# Mutations in a nanobody directed at a bacterial metallo-beta-lactamase domain-containing protein

Target sequence: MLSIKPIKALSDNYIWLVTTNEGSIVIDPGESKQIIDLVKSNEIDLEGILITHHHYDHTNGIEEILKYKKVEVFGPKK

Starting nanobody: EVQLVESGGGLVQPGGSLRLSCTASGMTDGILSMGWYRQAPGNQRELAATIWSGGMTLYADSVKGRFTISRDKNTVYLQMNSLKPEDTAVYYCHLLIMRSPARIDEYWGQGTQVTVSS

A model of the two together, with the target as the first chain:
């Protein structure tokens, strides 16, 4: 089952959560709290972080998530 | 407008191989992932394999070591080896495109039948 959910960040940016029956990918996490809460509660099995933008403000959440759970971070192809 | 063109399905004996392909055409800038979901009769559609921008892959446990997903530009391939009757399903190409930071579009192919039978 596939789920594609926007998570609205405080900066009016979106974090996208794509969940499959094999785990979840989070996209452009500009902040971390909502994602870390989902991982802590075992609501998602985070498998990786995809970055689609090159701006620094889109990467702040990544460092906080990685301190909590180490997952692959993979970059954009344009 | 995006179109997905699938090919490569068919009937094969247990232990055999097939290679599926799917090409996306149209407004395809911003691909996040391409992959394959499968649906056997009476079951829900479930992930078989997906490949994400940047190269990360996810596989269903039931196909690991037997299926290999790869992508070349707008075409995704699924090499299916050591096929079992349990792999019999319609295989749907799946595409996610990020149109903007606030919009992801999802596209499905028409489906390709794979039948593994003696």

The site on this metallo-beta-lactamase domain-containing protein is a largely hydrophobic surface of strands and adjoining loops. The nanobody's CDR2 covers target Val18, Ile25, Leu50 and Phe74, its CDR3 meets target Ile4, Tyr14 and Trp16, and its framework reaches target Leu2 and Thr20 to Glu22. Numbering is sequential along each chain and follows no antibody scheme.

All structures and mutational effects are computed predictions, not measurements. Each trial mutates the incumbent, the best nanobody so far.

## Trial 1: leucine 32 to glycine, tryptophan 52 to tyrosine, alanine 102 to asparagine

With these mutations, predicted binding suffers greatly. In the incumbent, Trp52 rests on target Val18, Ile25 and Leu50, Ala102 meets target Tyr14, and Leu32 grazes the site. The variant cannot be placed reliably. Loss of hydrophobic surface is a plausible cause, but no single mutation can be blamed.

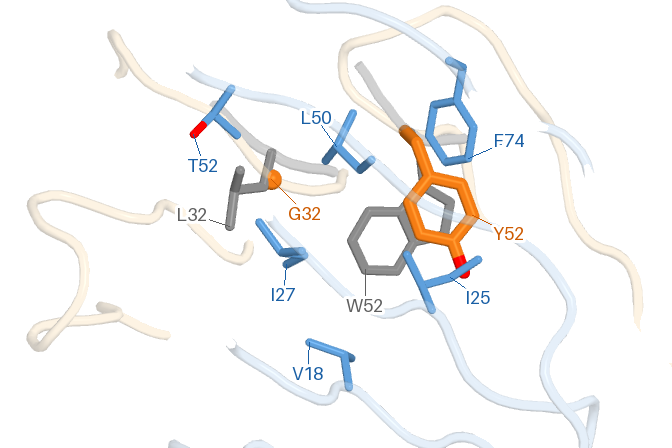
Tryptophan 52 to tyrosine and leucine 32 to glycine, overlaid on the earlier pose, with old side chains gray, new ones orange, and target residues including Val18, Ile25 and Leu50 blue. Dashes in these pictures mark polar contacts in a single prediction; the text goes by what most predictions agree on, which may be fewer bonds.

## Trial 2: glycine 54 to glutamine, alanine 102 to isoleucine, glutamate 106 to valine

Here the mutations sharply lower predicted binding. Beforehand, Gly54 skims target Phe74, Gly75 and Lys77, while Ala102 and Glu106 touch target Tyr14 and Ile4, respectively. Added bulk may interfere, but there is no dependable pose to show it.

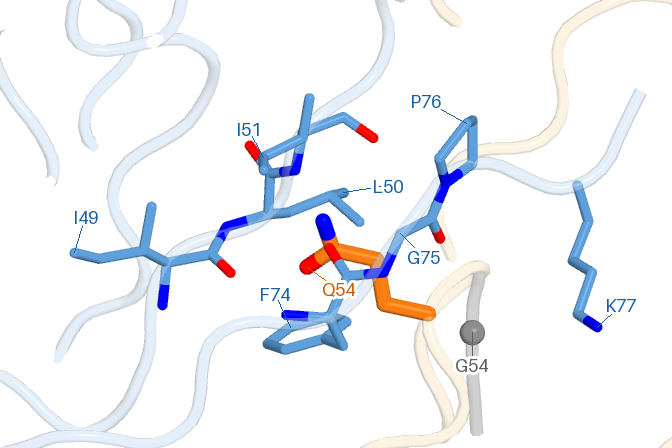
Glycine 54 to glutamine, overlaid on the earlier pose near target Phe74, Gly75 and Lys77.

## Trial 3: leucine 58 to valine, proline 101 to methionine, glutamate 106 to isoleucine

Applied to the incumbent, this set strongly disfavors modelled binding. Leu58 originally lies against target Ile25 and Glu47, and Glu106 against target Ile4. Pro101 touches target His53 and makes a backbone hydrogen bond to target Trp16. The variant finds no convincing placement. Removing proline may loosen CDR3, although that mutation is not isolated.

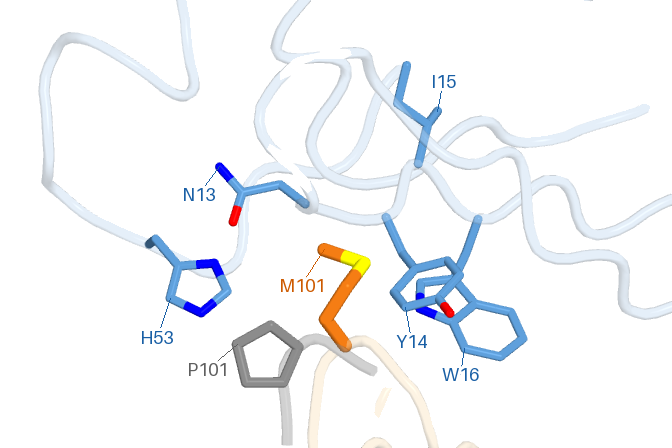
Proline 101 to methionine, overlaid on the earlier pose near target Tyr14, Trp16 and His53.

## Trial 4: leucine 32 to isoleucine

With isoleucine at 32, predicted binding is essentially unaffected. This CDR1 position trades glancing contacts with target Ile27, Leu50 and Thr52 for firmer packing on Leu50, while binder Met56 exchanges target Gly48 for Glu72. The isomer seems merely to redistribute contact and is not kept.

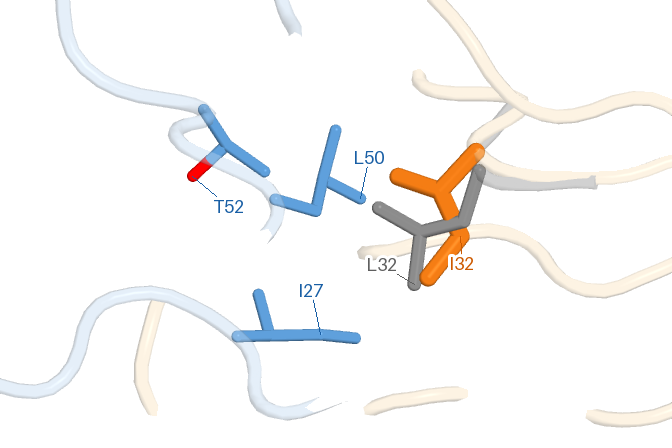
Leucine 32 to isoleucine beside target Ile27, Leu50 and Thr52.

## Trial 5: glycine 54 to aspartate

Here aspartate greatly lowers predicted binding. Glycine only brushes target Phe74, Gly75 and Lys77, yet its replacement leaves no reliable pose. Despite the nearby lysine, a carboxylate may be costly to bury beside mostly nonpolar groups.

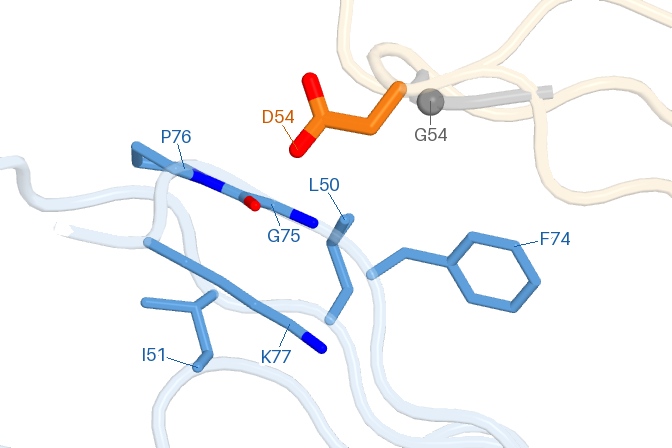
Glycine 54 to aspartate near target Leu50, Phe74 and Lys77.

## Trial 6: serine 53 to threonine

Applied to the incumbent, threonine favors predicted binding and is carried forward. Serine's hydrogen bond to the backbone of target Lys77 gives way to packing on target Leu50, suggesting that an added methyl group is worth more here than the polar contact. Binder Met56 again exchanges target Gly48 for Glu72, a shift that brings no gain in trial 4.

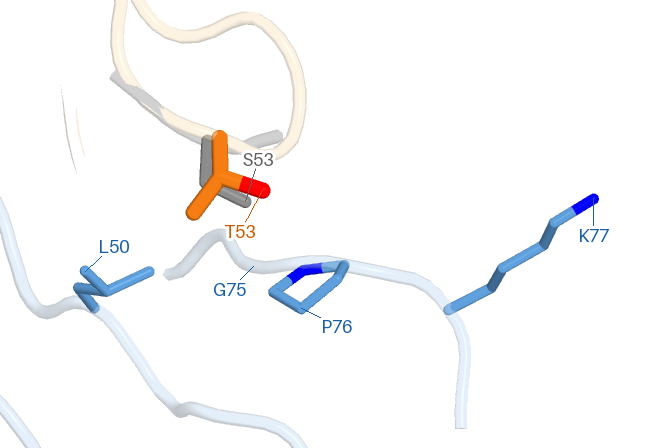
Serine 53 to threonine beside target Leu50 and Lys77.

## Trial 7: isoleucine 104 to phenylalanine

With phenylalanine at 104, computed binding suffers badly. The ring retains isoleucine's contacts with target Ile4 and Trp16 and adds Ile27, and binder Leu32 gains target Leu50. However, binder Tyr37 and His94 lose target Leu2, and Thr53 loses target Leu50. The larger CDR3 side chain apparently fits at the expense of packing elsewhere.

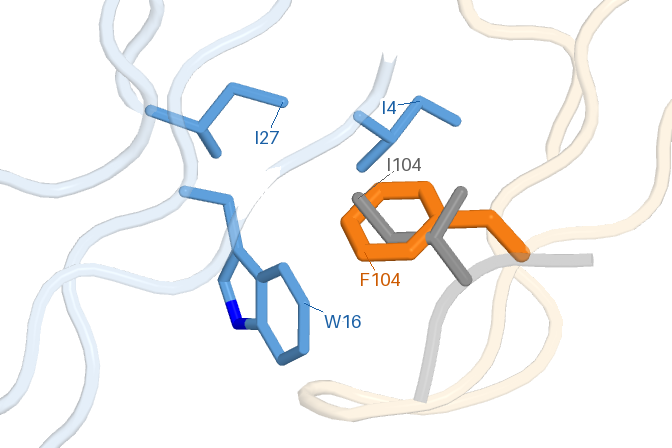
Isoleucine 104 to phenylalanine among target Ile4, Trp16 and Ile27.

## Trial 8: glycine 54 to leucine

Here leucine steeply lowers predicted binding. It presses on target Gly75 and Pro76, which glycine scarcely reaches, but binder Trp52 loses target Phe74, and binder Met56 loses target Glu47 and Glu72. The branched side chain may displace its CDR2 neighbors.

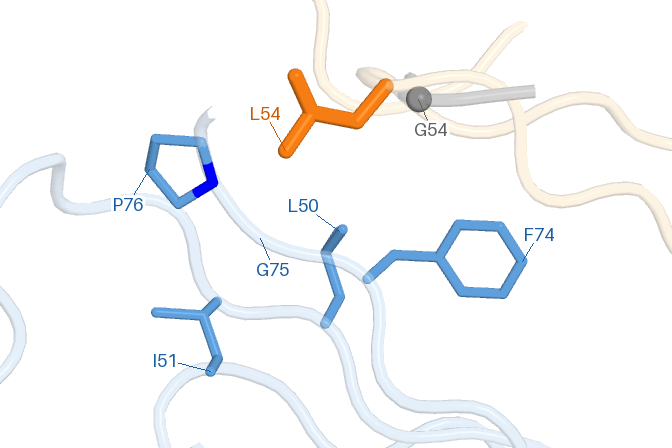
Glycine 54 to leucine beside target Phe74, Gly75 and Pro76.

## Trial 9: glycine 54 to tyrosine

Applied to the incumbent, tyrosine is predicted to be roughly binding-neutral and is not adopted. It extends glycine's marginal contact into packing across target Leu50, Phe74, Gly75 and Pro76, while binder Met56 loses target Glu72. A flat ring may fit this surface more easily than leucine does, so size alone does not explain this position.

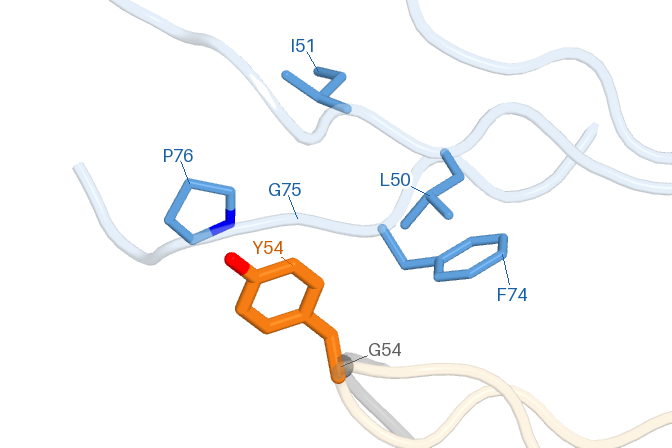
Glycine 54 to tyrosine beside target Leu50, Phe74, Gly75 and Pro76.

## Trial 10: leucine 58 to valine, leucine 96 to phenylalanine, alanine 102 to methionine

With this combination, expected binding suffers severely. In the incumbent, Leu58 meets target Ile25 and Glu47, Leu96 meets target Ile4 and Val18, and Ala102 meets target Tyr14. No trustworthy pose remains. All the replacements are nonpolar, which points to a problem of shape without locating it.

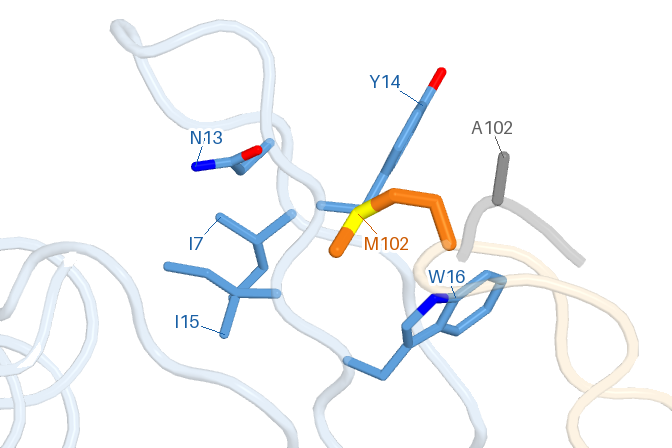
Alanine 102 to methionine, overlaid on the earlier pose near target Tyr14 and Trp16.

## Trial 11: threonine 53 to isoleucine, leucine 58 to asparagine, arginine 103 to tryptophan

Here the mutations lower predicted binding by a wide margin. Ile53 keeps target Leu50 and adds Pro76, while Trp103, like arginine, hardly engages target Trp16. Asn58 gives up target Ile25 and Glu47 and only grazes Glu22. Binder Met56 also loses Ile25 and Glu47, and binder Ala60 loses Glu22. These losses make the polar Asn58 a suspect, though an unproven one.

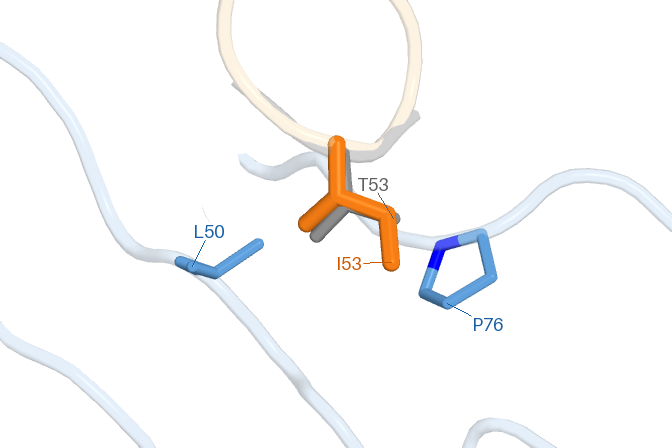
Threonine 53 to isoleucine beside target Leu50 and Pro76.

## Trial 12: methionine 98 to arginine

Applied to the incumbent, arginine is about neutral for modelled binding and is not retained. Methionine's packing on target Thr52 becomes a hydrogen bond, joined by a salt bridge to target Asp28. The cost of stripping water from the charges may offset these interactions.

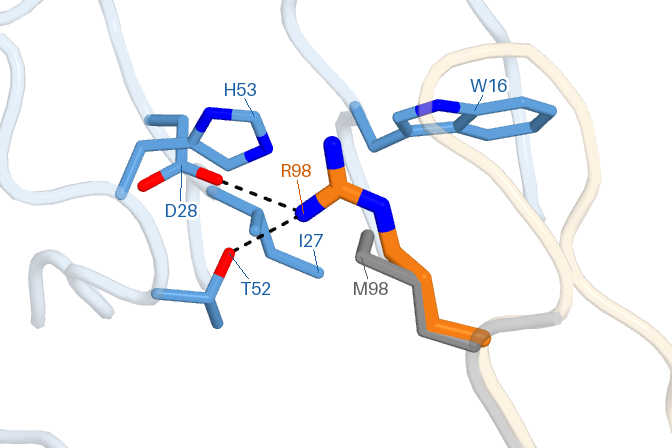
Methionine 98 to arginine beside target Asp28 and Thr52.

## Trial 13: leucine 96 to tyrosine

With tyrosine at 96, predicted binding suffers heavily. Leucine sits on target Ile4 and Val18, whereas tyrosine meets target Leu50 in a different nanobody pose. The original niche probably cannot hold an aromatic ring, a reading consistent with the phenylalanine variant in trial 10.

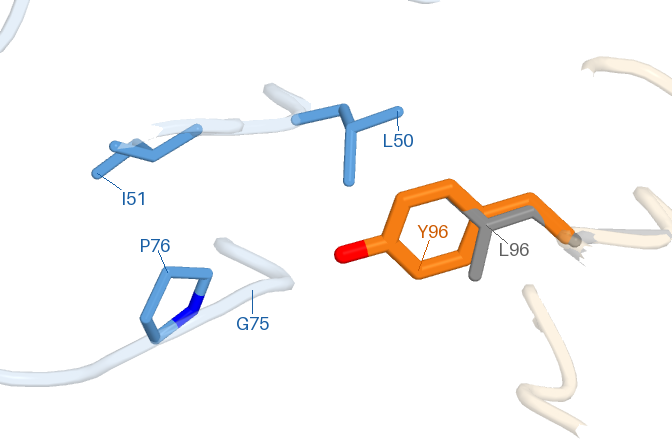
Leucine 96 to tyrosine near target Leu50 and Pro76, with the old binder overlaid on the new pose.

## Trial 14: tyrosine 59 to leucine, histidine 94 to tyrosine, arginine 103 to isoleucine

Here the mutations keep predicted binding roughly steady, and the incumbent stands. Positions 59 and 103 remain on the fringe, near target Glu22 and Trp16, and Tyr94 preserves histidine's contact with target Leu2. Target Met1 gains packing from binder Tyr37 and a backbone hydrogen bond with binder Arg45, perhaps balanced by Leu96 losing target Val18.

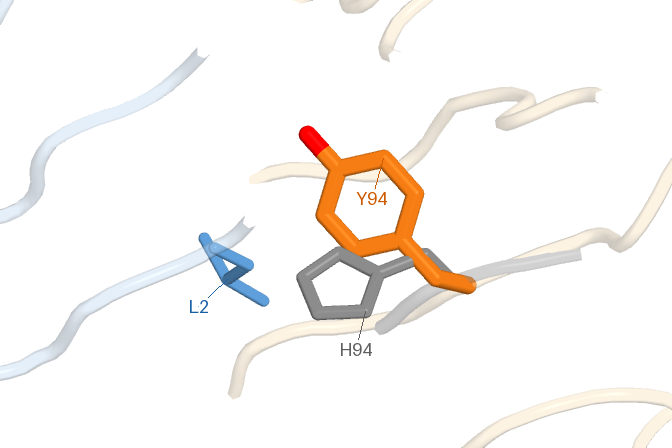
Histidine 94 to tyrosine beside target Leu2.

## Trial 15: glycine 54 to tyrosine, methionine 56 to tyrosine, glutamate 106 to aspartate

Applied to the incumbent, this set favors predicted binding, and all three mutations are carried forward. Tyr54 covers target Leu50, Gly75 and Pro76, where glycine offers little. Tyr56 keeps methionine's contacts with target Ile25, Glu72 and Phe74 but drops Glu47, and Asp106 still touches target Ile4. Binder Arg45 gains the backbone hydrogen bond with target Met1.

The two rings may jointly complement the nonpolar surface under CDR2. However, Tyr54 alone is neutral, the Met1 bond also appears in a neutral variant, and the other mutations are never isolated, so credit belongs to the combination.

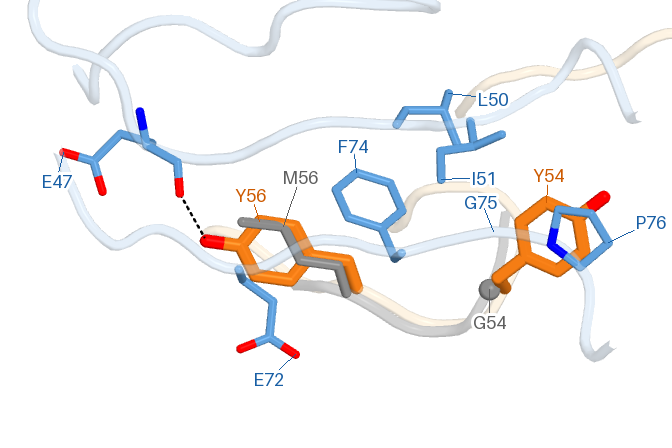
Methionine 56 to tyrosine and glycine 54 to tyrosine beside target Leu50, Glu72, Phe74 and Pro76.

## Trial 16: tryptophan 52 to threonine, tyrosine 54 to arginine, tyrosine 56 to phenylalanine

With these mutations, computed binding suffers greatly. In the incumbent, Trp52 spans target Val18, Ile25, Leu50 and Phe74, and the two tyrosines extend that cover toward target Pro76 and Glu72. The variant has no credible pose. Removing the indole and adding a charge plausibly disrupt this aromatic cluster, but the individual effects are unresolved.

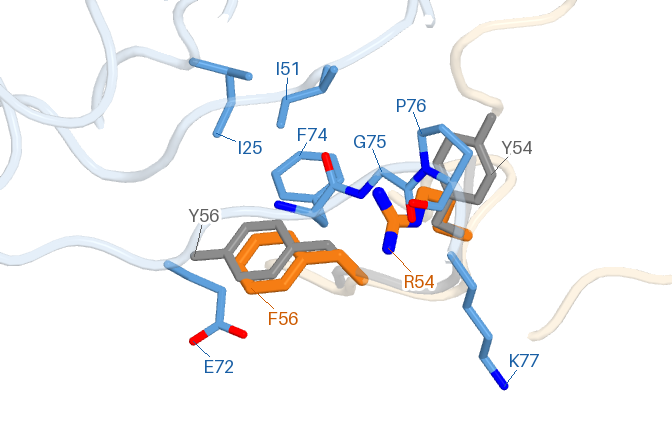
Tyrosine 56 to phenylalanine and tyrosine 54 to arginine, overlaid on the earlier pose near target Ile25, Phe74 and Pro76.

## The resulting design

The best design comes from trial 15 and carries serine 53 to threonine, glycine 54 to tyrosine, methionine 56 to tyrosine and glutamate 106 to aspartate. Its predicted binding is far better than that of the starting nanobody, and its interface is modelled with confidence.

Final sequence: EVQLVESGGGLVQPGGSLRLSCTASGMTDGILSMGWYRQAPGNQRELAATIWTYGYTLYADSVKGRFTISRDKNTVYLQMNSLKPEDTAVYYCHLLIMRSPARIDDYWGQGTQVTVSS

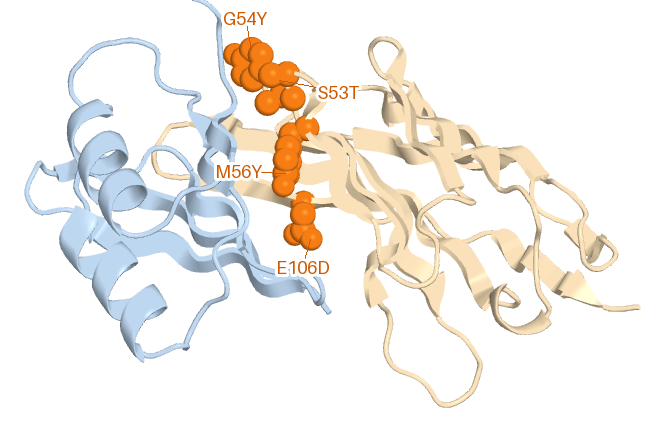
The final complex, with the target pale blue, the binder pale orange and the mutated side chains as orange spheres.

## What the target wants from a binder

The predictions favor close hydrophobic cover of the target's strands. In CDR2, this means Trp52 over target Val18, Ile25, Leu50 and Phe74, threonine at 53 against target Leu50, and tyrosines at 54 and 56, whose benefit is seen only together with Asp106. In CDR3, they favor aliphatic Leu96 and Ile104 around target Ile4. The best design also retains binder Pro101 bonded to target Trp16, a small Ala102 against target Tyr14, Leu58 beside target Glu22, and framework contacts around target Leu2 and Asn21.

The predictions disfavor tyrosine at 96, phenylalanine at 104, and aspartate or leucine at 54. Replacements at 52, 58, 101 and 102 also fare poorly, though only combinations are tested. A new contact, even a salt bridge, does not ensure a predicted gain, and added bulk is best avoided where it displaces existing packing.